# Side-chain replacements in a nanobody against a Ruminococcus STAS-like protein

The target is a STAS-like domain-containing protein from Ruminococcus.

Target sequence: MNENTTNIIVKDYINKTQAITTADAEIIFKVISSIFDKSENVKLDFSDLNLVLSCFLNRAVGDLYGKYSNDFIKEHLSFSNVTDSDAIILKNVVDRAKDYYKDEDKAKERLKEAFNDD

Starting nanobody, numbered sequentially like the target: EVQLVESGGGLVQAGGSLRLSCAASGSIEDSLFMRWYRQAPGKQRELVASIDLFGGKEYVDSVKGRFTISRDNAENTLYLQMNSLKPEDTAVYYCWDADGGDDEDGYWGQGTQVTVSS

Backbone model:
């Protein structure tokens, strides 16, 4: 375990037990990003969450793959107190985010090539 | 498809030790969560230990300090070291992987019996 790990208790940051809105997810995304920008570690703690939706996790976690490399996230992010059902949702969110941002990069390269073909 | 096969179960006296292994048919390097569950007769399956992609580890309170989860990505194997075993640890132990199954279920092993005699 890394010395510089911040435990983010989702319930405490969003002040509710239901992780369902992108507005609440934005709070989590920004806190994770601020710690990652210092190259420090985050443990994302799902304690006492009664409902977790994919749209929340897409914004809070999935969108990190648009800002940080896969290897960086793998090295710096961990989870605690995730139910087995939420773990499956989270796995699907992560898989889709990796594919989305990989495809976005390919689209950007195609646009660059199209504009550079004189 | 990933297949999970547990081994290392058996009969042991209280206070003894066992090491369970879960061999995966494919790479576990990118498995977001791998877990050990157990199910005693007439009871619901319960989480025993979880390890995430970063190496973060969690345990149910009743096994903390006695059980250790680990994984060896080179051997594609998840382990559960069980020390100071008690009769209440008697159960079928299952390996679980969130990554590589259907979206709703994850992948389950078939289980290995652990019986702790008093």

All structures and binding outcomes here are computational predictions, not laboratory measurements.

## 1. F54->A

With F54->A in the binder's CDR2, predicted affinity rises sharply. Phenylalanine lies against target strand residues L77 and S78, while alanine keeps only the S78 contact. Since less contact does better, the ring may be too bulky to let the loop settle against the strand. This variant becomes the template.

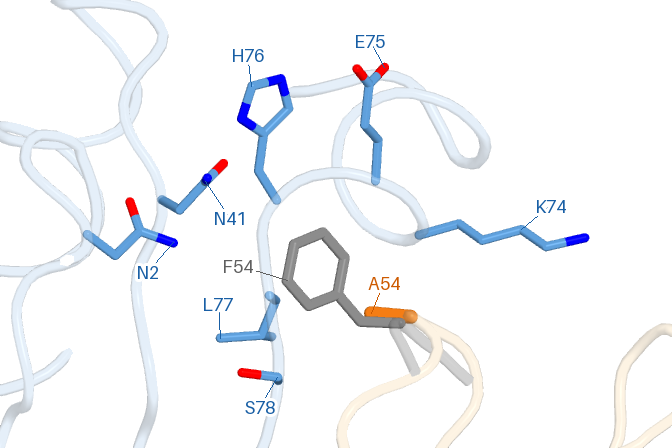
F54->A near target K74, L77 and S78, with the old side chain gray, the new one orange and target residues blue. These views use one predicted model apiece and draw its polar contacts as dashes; only those that persist from model to model count as bonds in the text.

## 2. E29->L + A54->F

The predicted effect of E29->L + A54->F is strongly negative. In the template, CDR1's E29 grazes target K74 and A54 touches target S78, but the variant cannot be placed reliably. Restoring the ring is a likely cause, though the lost negative charge near K74 could also contribute. The template stays.

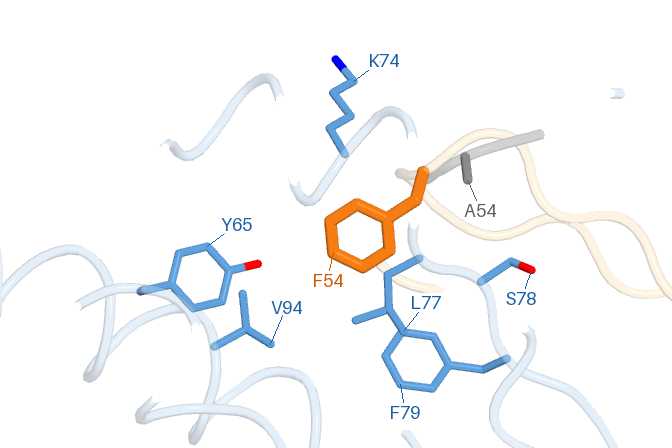
A54->F beside target K74, L77, S78 and F79.

## 3. D102->S + G106->A

Together, D102->S + G106->A in CDR3 are predicted to stabilize the complex. Position 102 has no consistent target contact before or after, and alanine loses glycine's marginal touch on target I88, so the contacts do not explain the gain. Removing a charge or stiffening the loop might help. Both replacements enter the template.

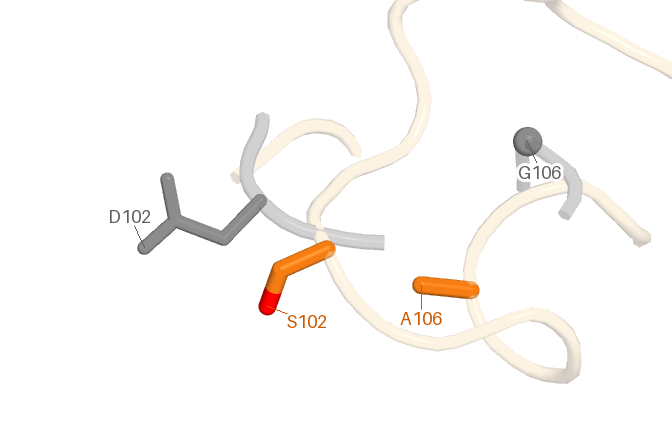
G106->A and D102->S, with the old binder overlaid on the new pose and no target residue near enough to draw.

## 4. D52->R

Predicted affinity falls steeply with D52->R in CDR2. Aspartate rests against target S78 and hydrogen bonds to the backbone of target F79, whereas the arginine variant has no dependable binding mode. A long, positive side chain probably cannot reproduce that close fit to the strand. D52 is kept.

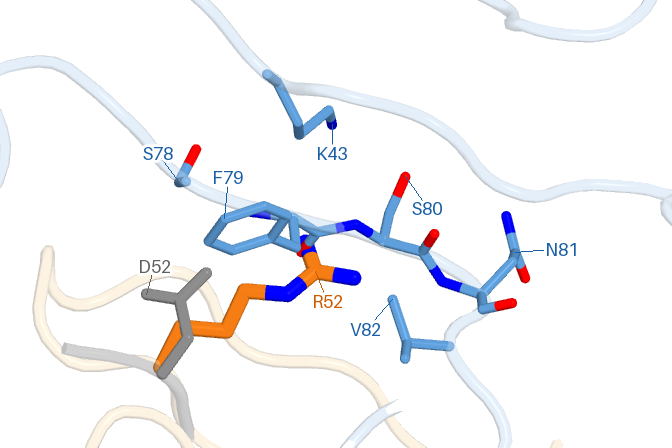
D52->R near target S78, F79 and S80, with the variant overlaid on the earlier pose.

## 5. A98->V

A98->V in CDR3 has a positive predicted effect. Alanine reaches only target K91, while valine also meets A87 and I88 on the same helix. Its branched, nonpolar side chain likely covers this greasy patch more fully. V98 is carried forward.

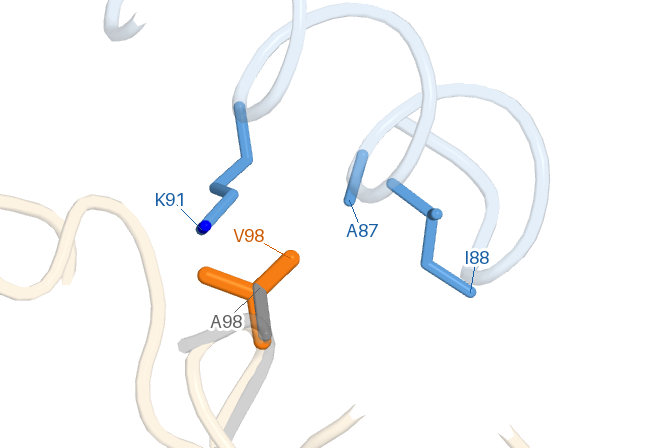
A98->V against target A87, I88 and K91.

## 6. R35->L + D99->Q

R35->L + D99->Q is predicted to destabilize the complex severely. CDR1's R35 hydrogen bonds to the target's V82 backbone and forms a salt bridge with its D84. CDR3's D99 pairs with target K91, although it also sits near the like charge of target D95.

Neither neutral replacement can form a salt bridge, and the variant's placement is uncertain. Lost charge pairing is a plausible cause, but the two effects cannot be separated. Neither is kept.

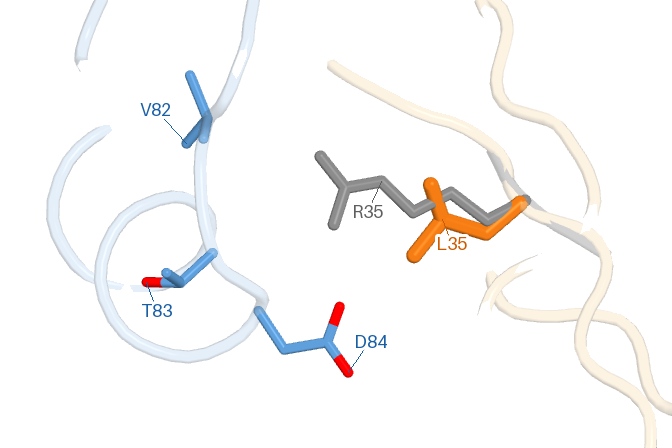
R35->L near target V82, T83 and D84, with the variant overlaid on the earlier pose.

## 7. A54->F

With A54->F alone, predicted affinity drops sharply. The ring touches target K74, L77, S78 and F79, but the binder shifts. Its E29 loses a backbone hydrogen bond and a salt bridge to K74, and its D30 loses a salt bridge to the same lysine. The ring apparently gains local contact at the expense of CDR1's grip, so alanine stays.

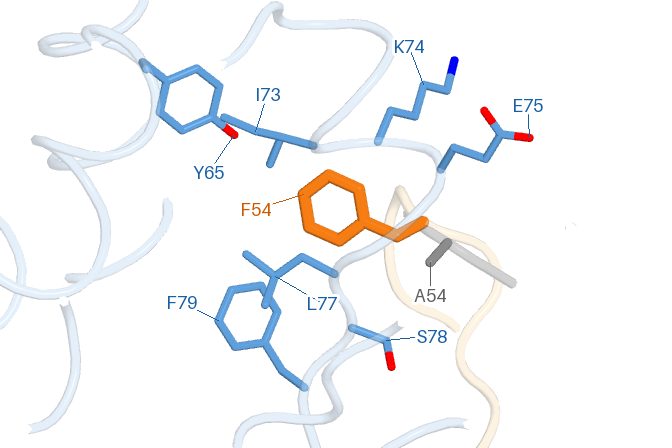
A54->F among target K74, L77, S78 and F79.

## 8. D52->H

For D52->H, the predicted effect is strongly negative. Histidine touches target S78 and F79 but lacks aspartate's hydrogen bond to the F79 backbone. The binder also loses the E29 backbone bond to target K74 and the A54 contact with S78. Together with the arginine result, this suggests a need for a compact hydrogen-bond acceptor, and the template retains D52.

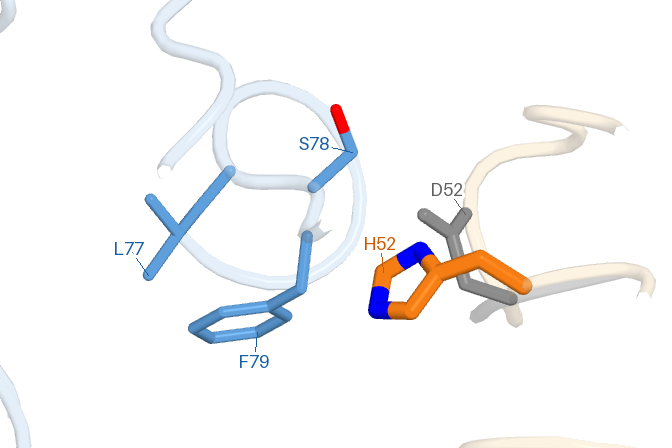
D52->H beside target L77, S78 and F79.

## 9. D99->E

D99->E leaves predicted affinity essentially unchanged. Glutamate preserves the salt bridge to target K91 and adds some surface contact with it, but remains near the negative target D95. The charge arrangement is the same, which may be why the extra length makes little difference. The template keeps D99.

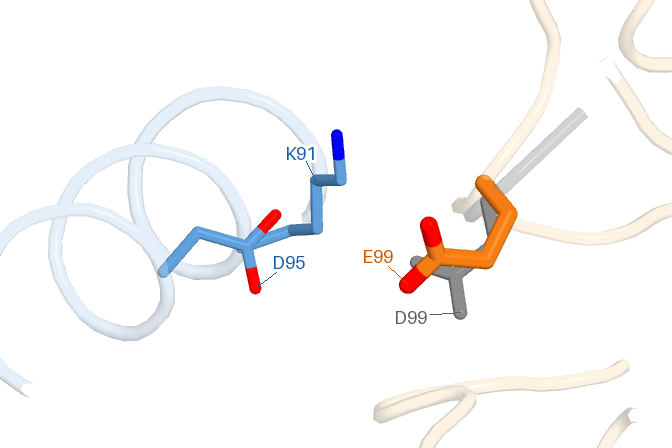
D99->E near target K91 and D95.

## 10. F33->V

Predicted affinity falls with F33->V in CDR1. Phenylalanine fills a hydrophobic patch formed by target F79, V82, A87 and L90, while valine makes no lasting contact and is presumably too short. The binder's neighboring L32 picks up contact with F79, apparently without making up the loss. F33 remains.

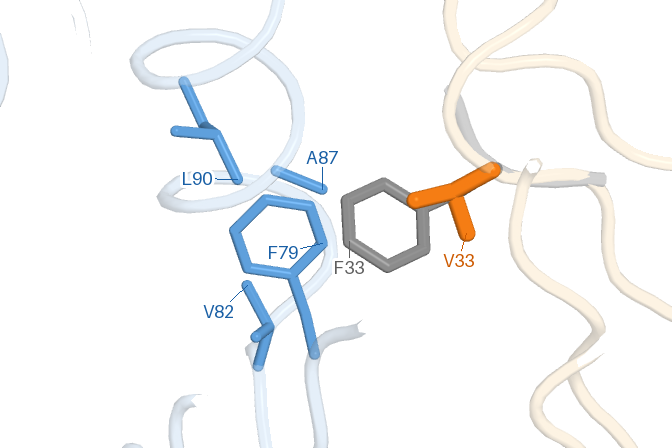
F33->V facing target F79, V82, A87 and L90.

## 11. W96->F

W96->F at the base of CDR3 is predicted to destabilize the complex greatly. Both rings lie against target D84, and the contact that disappears is elsewhere: the binder's E29 backbone bond to target K74. The local contacts do not account for so large a drop, though tryptophan's broader ring may help hold the binder's orientation. The replacement is dropped.

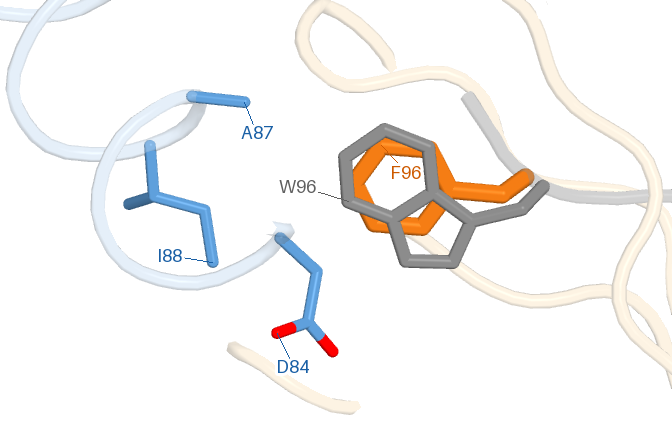
W96->F near target D84, A87 and I88.

## 12. E29->Y + A54->W

The pair E29->Y + A54->W has a large negative predicted effect. Tyrosine makes no stable contact, giving up E29's salt bridge and backbone bond to target K74. Tryptophan trades alanine's contact with target S78 for K74, L77 and F79.

Binder L32 gains target V94, but the D30 bridge to target K74 goes, as do binder D52's contact with S78 and binder Y107's with I88. Crowding at 54 would fit the phenylalanine results, although either replacement could contribute. The template is unchanged.

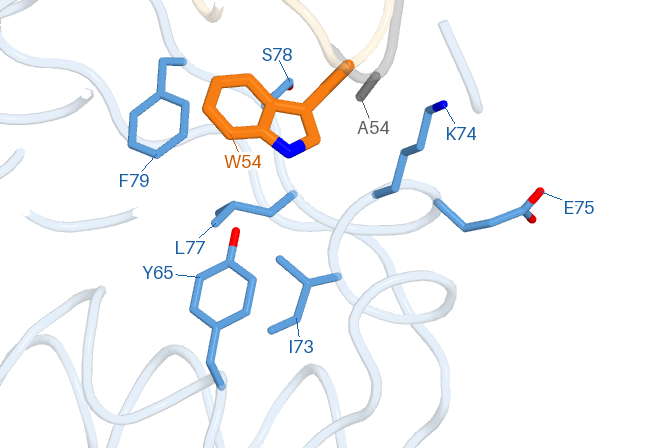
A54->W among target K74, L77, S78 and F79.

## 13. F33->L + L53->R

Under F33->L + L53->R, predicted affinity falls a long way. In the template, F33 occupies the hydrophobic patch and CDR2's L53 leans on target K74, but the variant finds no convincing pose. Leucine may underfill the patch, arginine may repel the lysine, or both. Neither is carried forward.

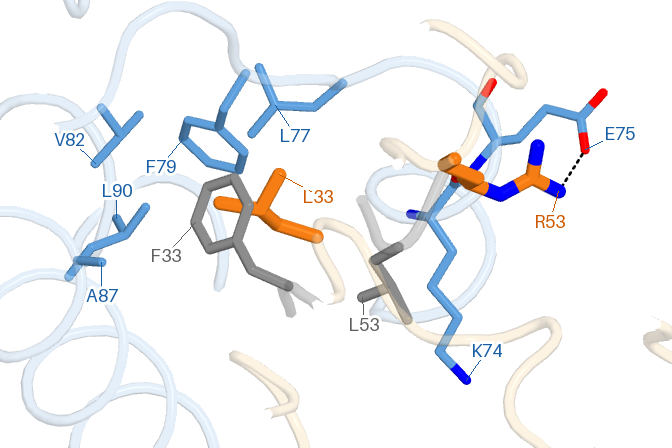
L53->R and F33->L near target K74, F79, V82, A87 and L90.

## 14. R35->Y + Y107->D

R35->Y + Y107->D is predicted to be heavily destabilizing. The template uses R35 to hold the target's V82 backbone and D84, and CDR3's Y107 to cover target I88. The variant has no reliable placement. Tyrosine lacks the charge to pair with D84, and aspartate is a poor partner for isoleucine, so either could be responsible. The template stands.

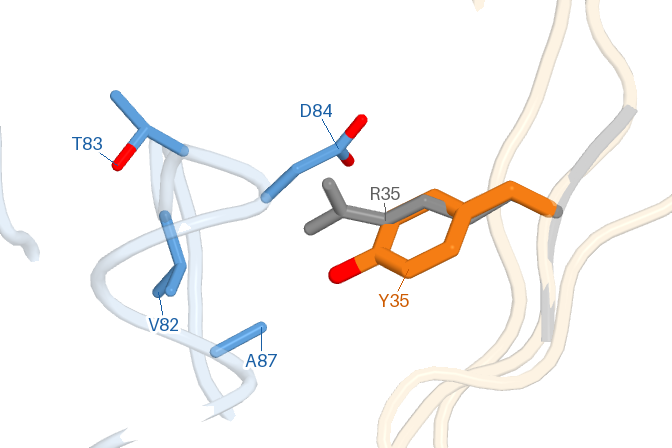
R35->Y near target V82, D84 and A87, with the variant overlaid on the earlier pose.

## 15. A54->D

The predicted effect of A54->D is strongly negative. Where alanine sits against target S78, aspartate only brushes K74, E75, L77 and S78. Binder E29 loses its backbone bond to K74, while binder R35 and framework Y37 lose their salt bridge and hydrogen bond, respectively, to target D84. A carboxylate may be costly to bury here, particularly near E75. A54 is retained.

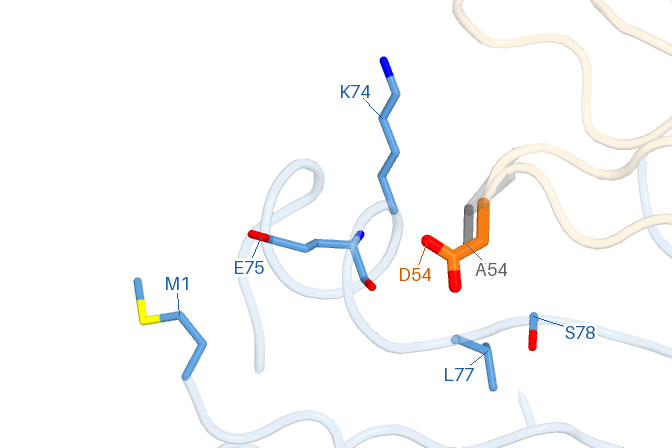
A54->D near target K74, E75, L77 and S78.

## 16. K57->I + G100->L

With K57->I + G100->L, predicted affinity rises. CDR2's position 57 has no persistent target contact either way. In CDR3, leucine reaches target K91 and V94, where glycine had no regular partner.

The surrounding contacts also change. Binder D99 and G101 gain backbone hydrogen bonds to target K91 and D95, respectively, and D99 no longer sits close to D95's charge. Binder W96 gains target A87, while V98 lets go of A87 and I88. Leucine plausibly anchors the loop along the helix, but no variant separates it from I57. Both are kept.

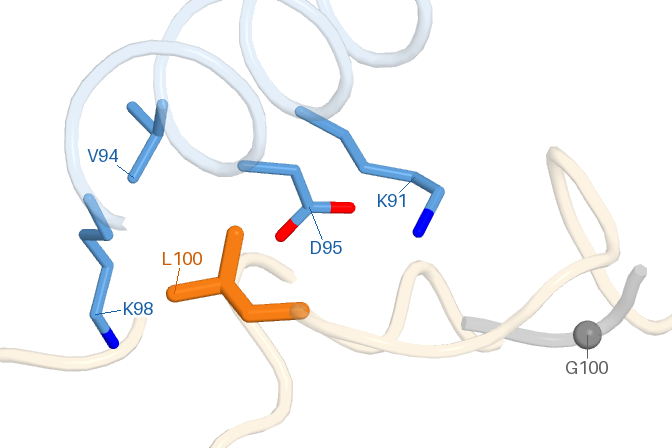
G100->L near target K91, V94, D95 and K98, with the old binder overlaid on the new pose.

## What the predictions favor

The best design combines F54->A + K57->I + A98->V + G100->L + D102->S + G106->A. Its modelled interface is confident, and its predicted affinity is far above that of the starting nanobody.

Final sequence: EVQLVESGGGLVQAGGSLRLSCAASGSIEDSLFMRWYRQAPGKQRELVASIDLAGGIEYVDSVKGRFTISRDNAENTLYLQMNSLKPEDTAVYYCWDVDLGSDEDAYWGQGTQVTVSS

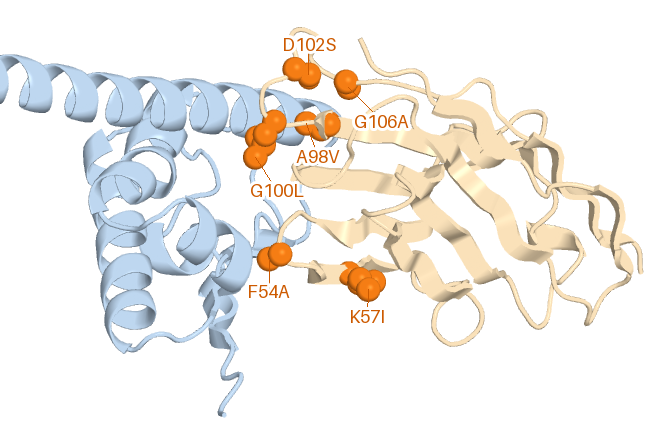
The final complex, with the target pale blue, the binder pale orange and side chains that differ from the start as orange spheres.

Along the target's strand, the predictions favor compact side chains on the binder: alanine at 54 against S78, and aspartate at 52 bonded to the F79 backbone. Binder E58 continues this contact to target S80 and N81. On either side, binder E29, D30 and L53 hold target K74, and binder R35 bonds to the target's V82 backbone. Positions 29, 35 and 53 were changed only in pairs, so their individual importance is less certain.

The target's hydrophobic patch appears to want a large ring, supplied by binder F33, with L32 alongside. On the adjoining helix, the predictions favor tryptophan at binder position 96 against target D84 and A87, and nonpolar side chains at 98 and 100, which together cover K91 and V94. CDR3 also makes backbone hydrogen bonds to target K91 and D95, and either acidic residue serves at 99.

The replacements to avoid, by these predictions, are aromatic rings or aspartate at 54, arginine or histidine at 52, and smaller side chains at 33 or 96. Extra local contact appears to be a poor trade when it loosens the binder's hold on target K74.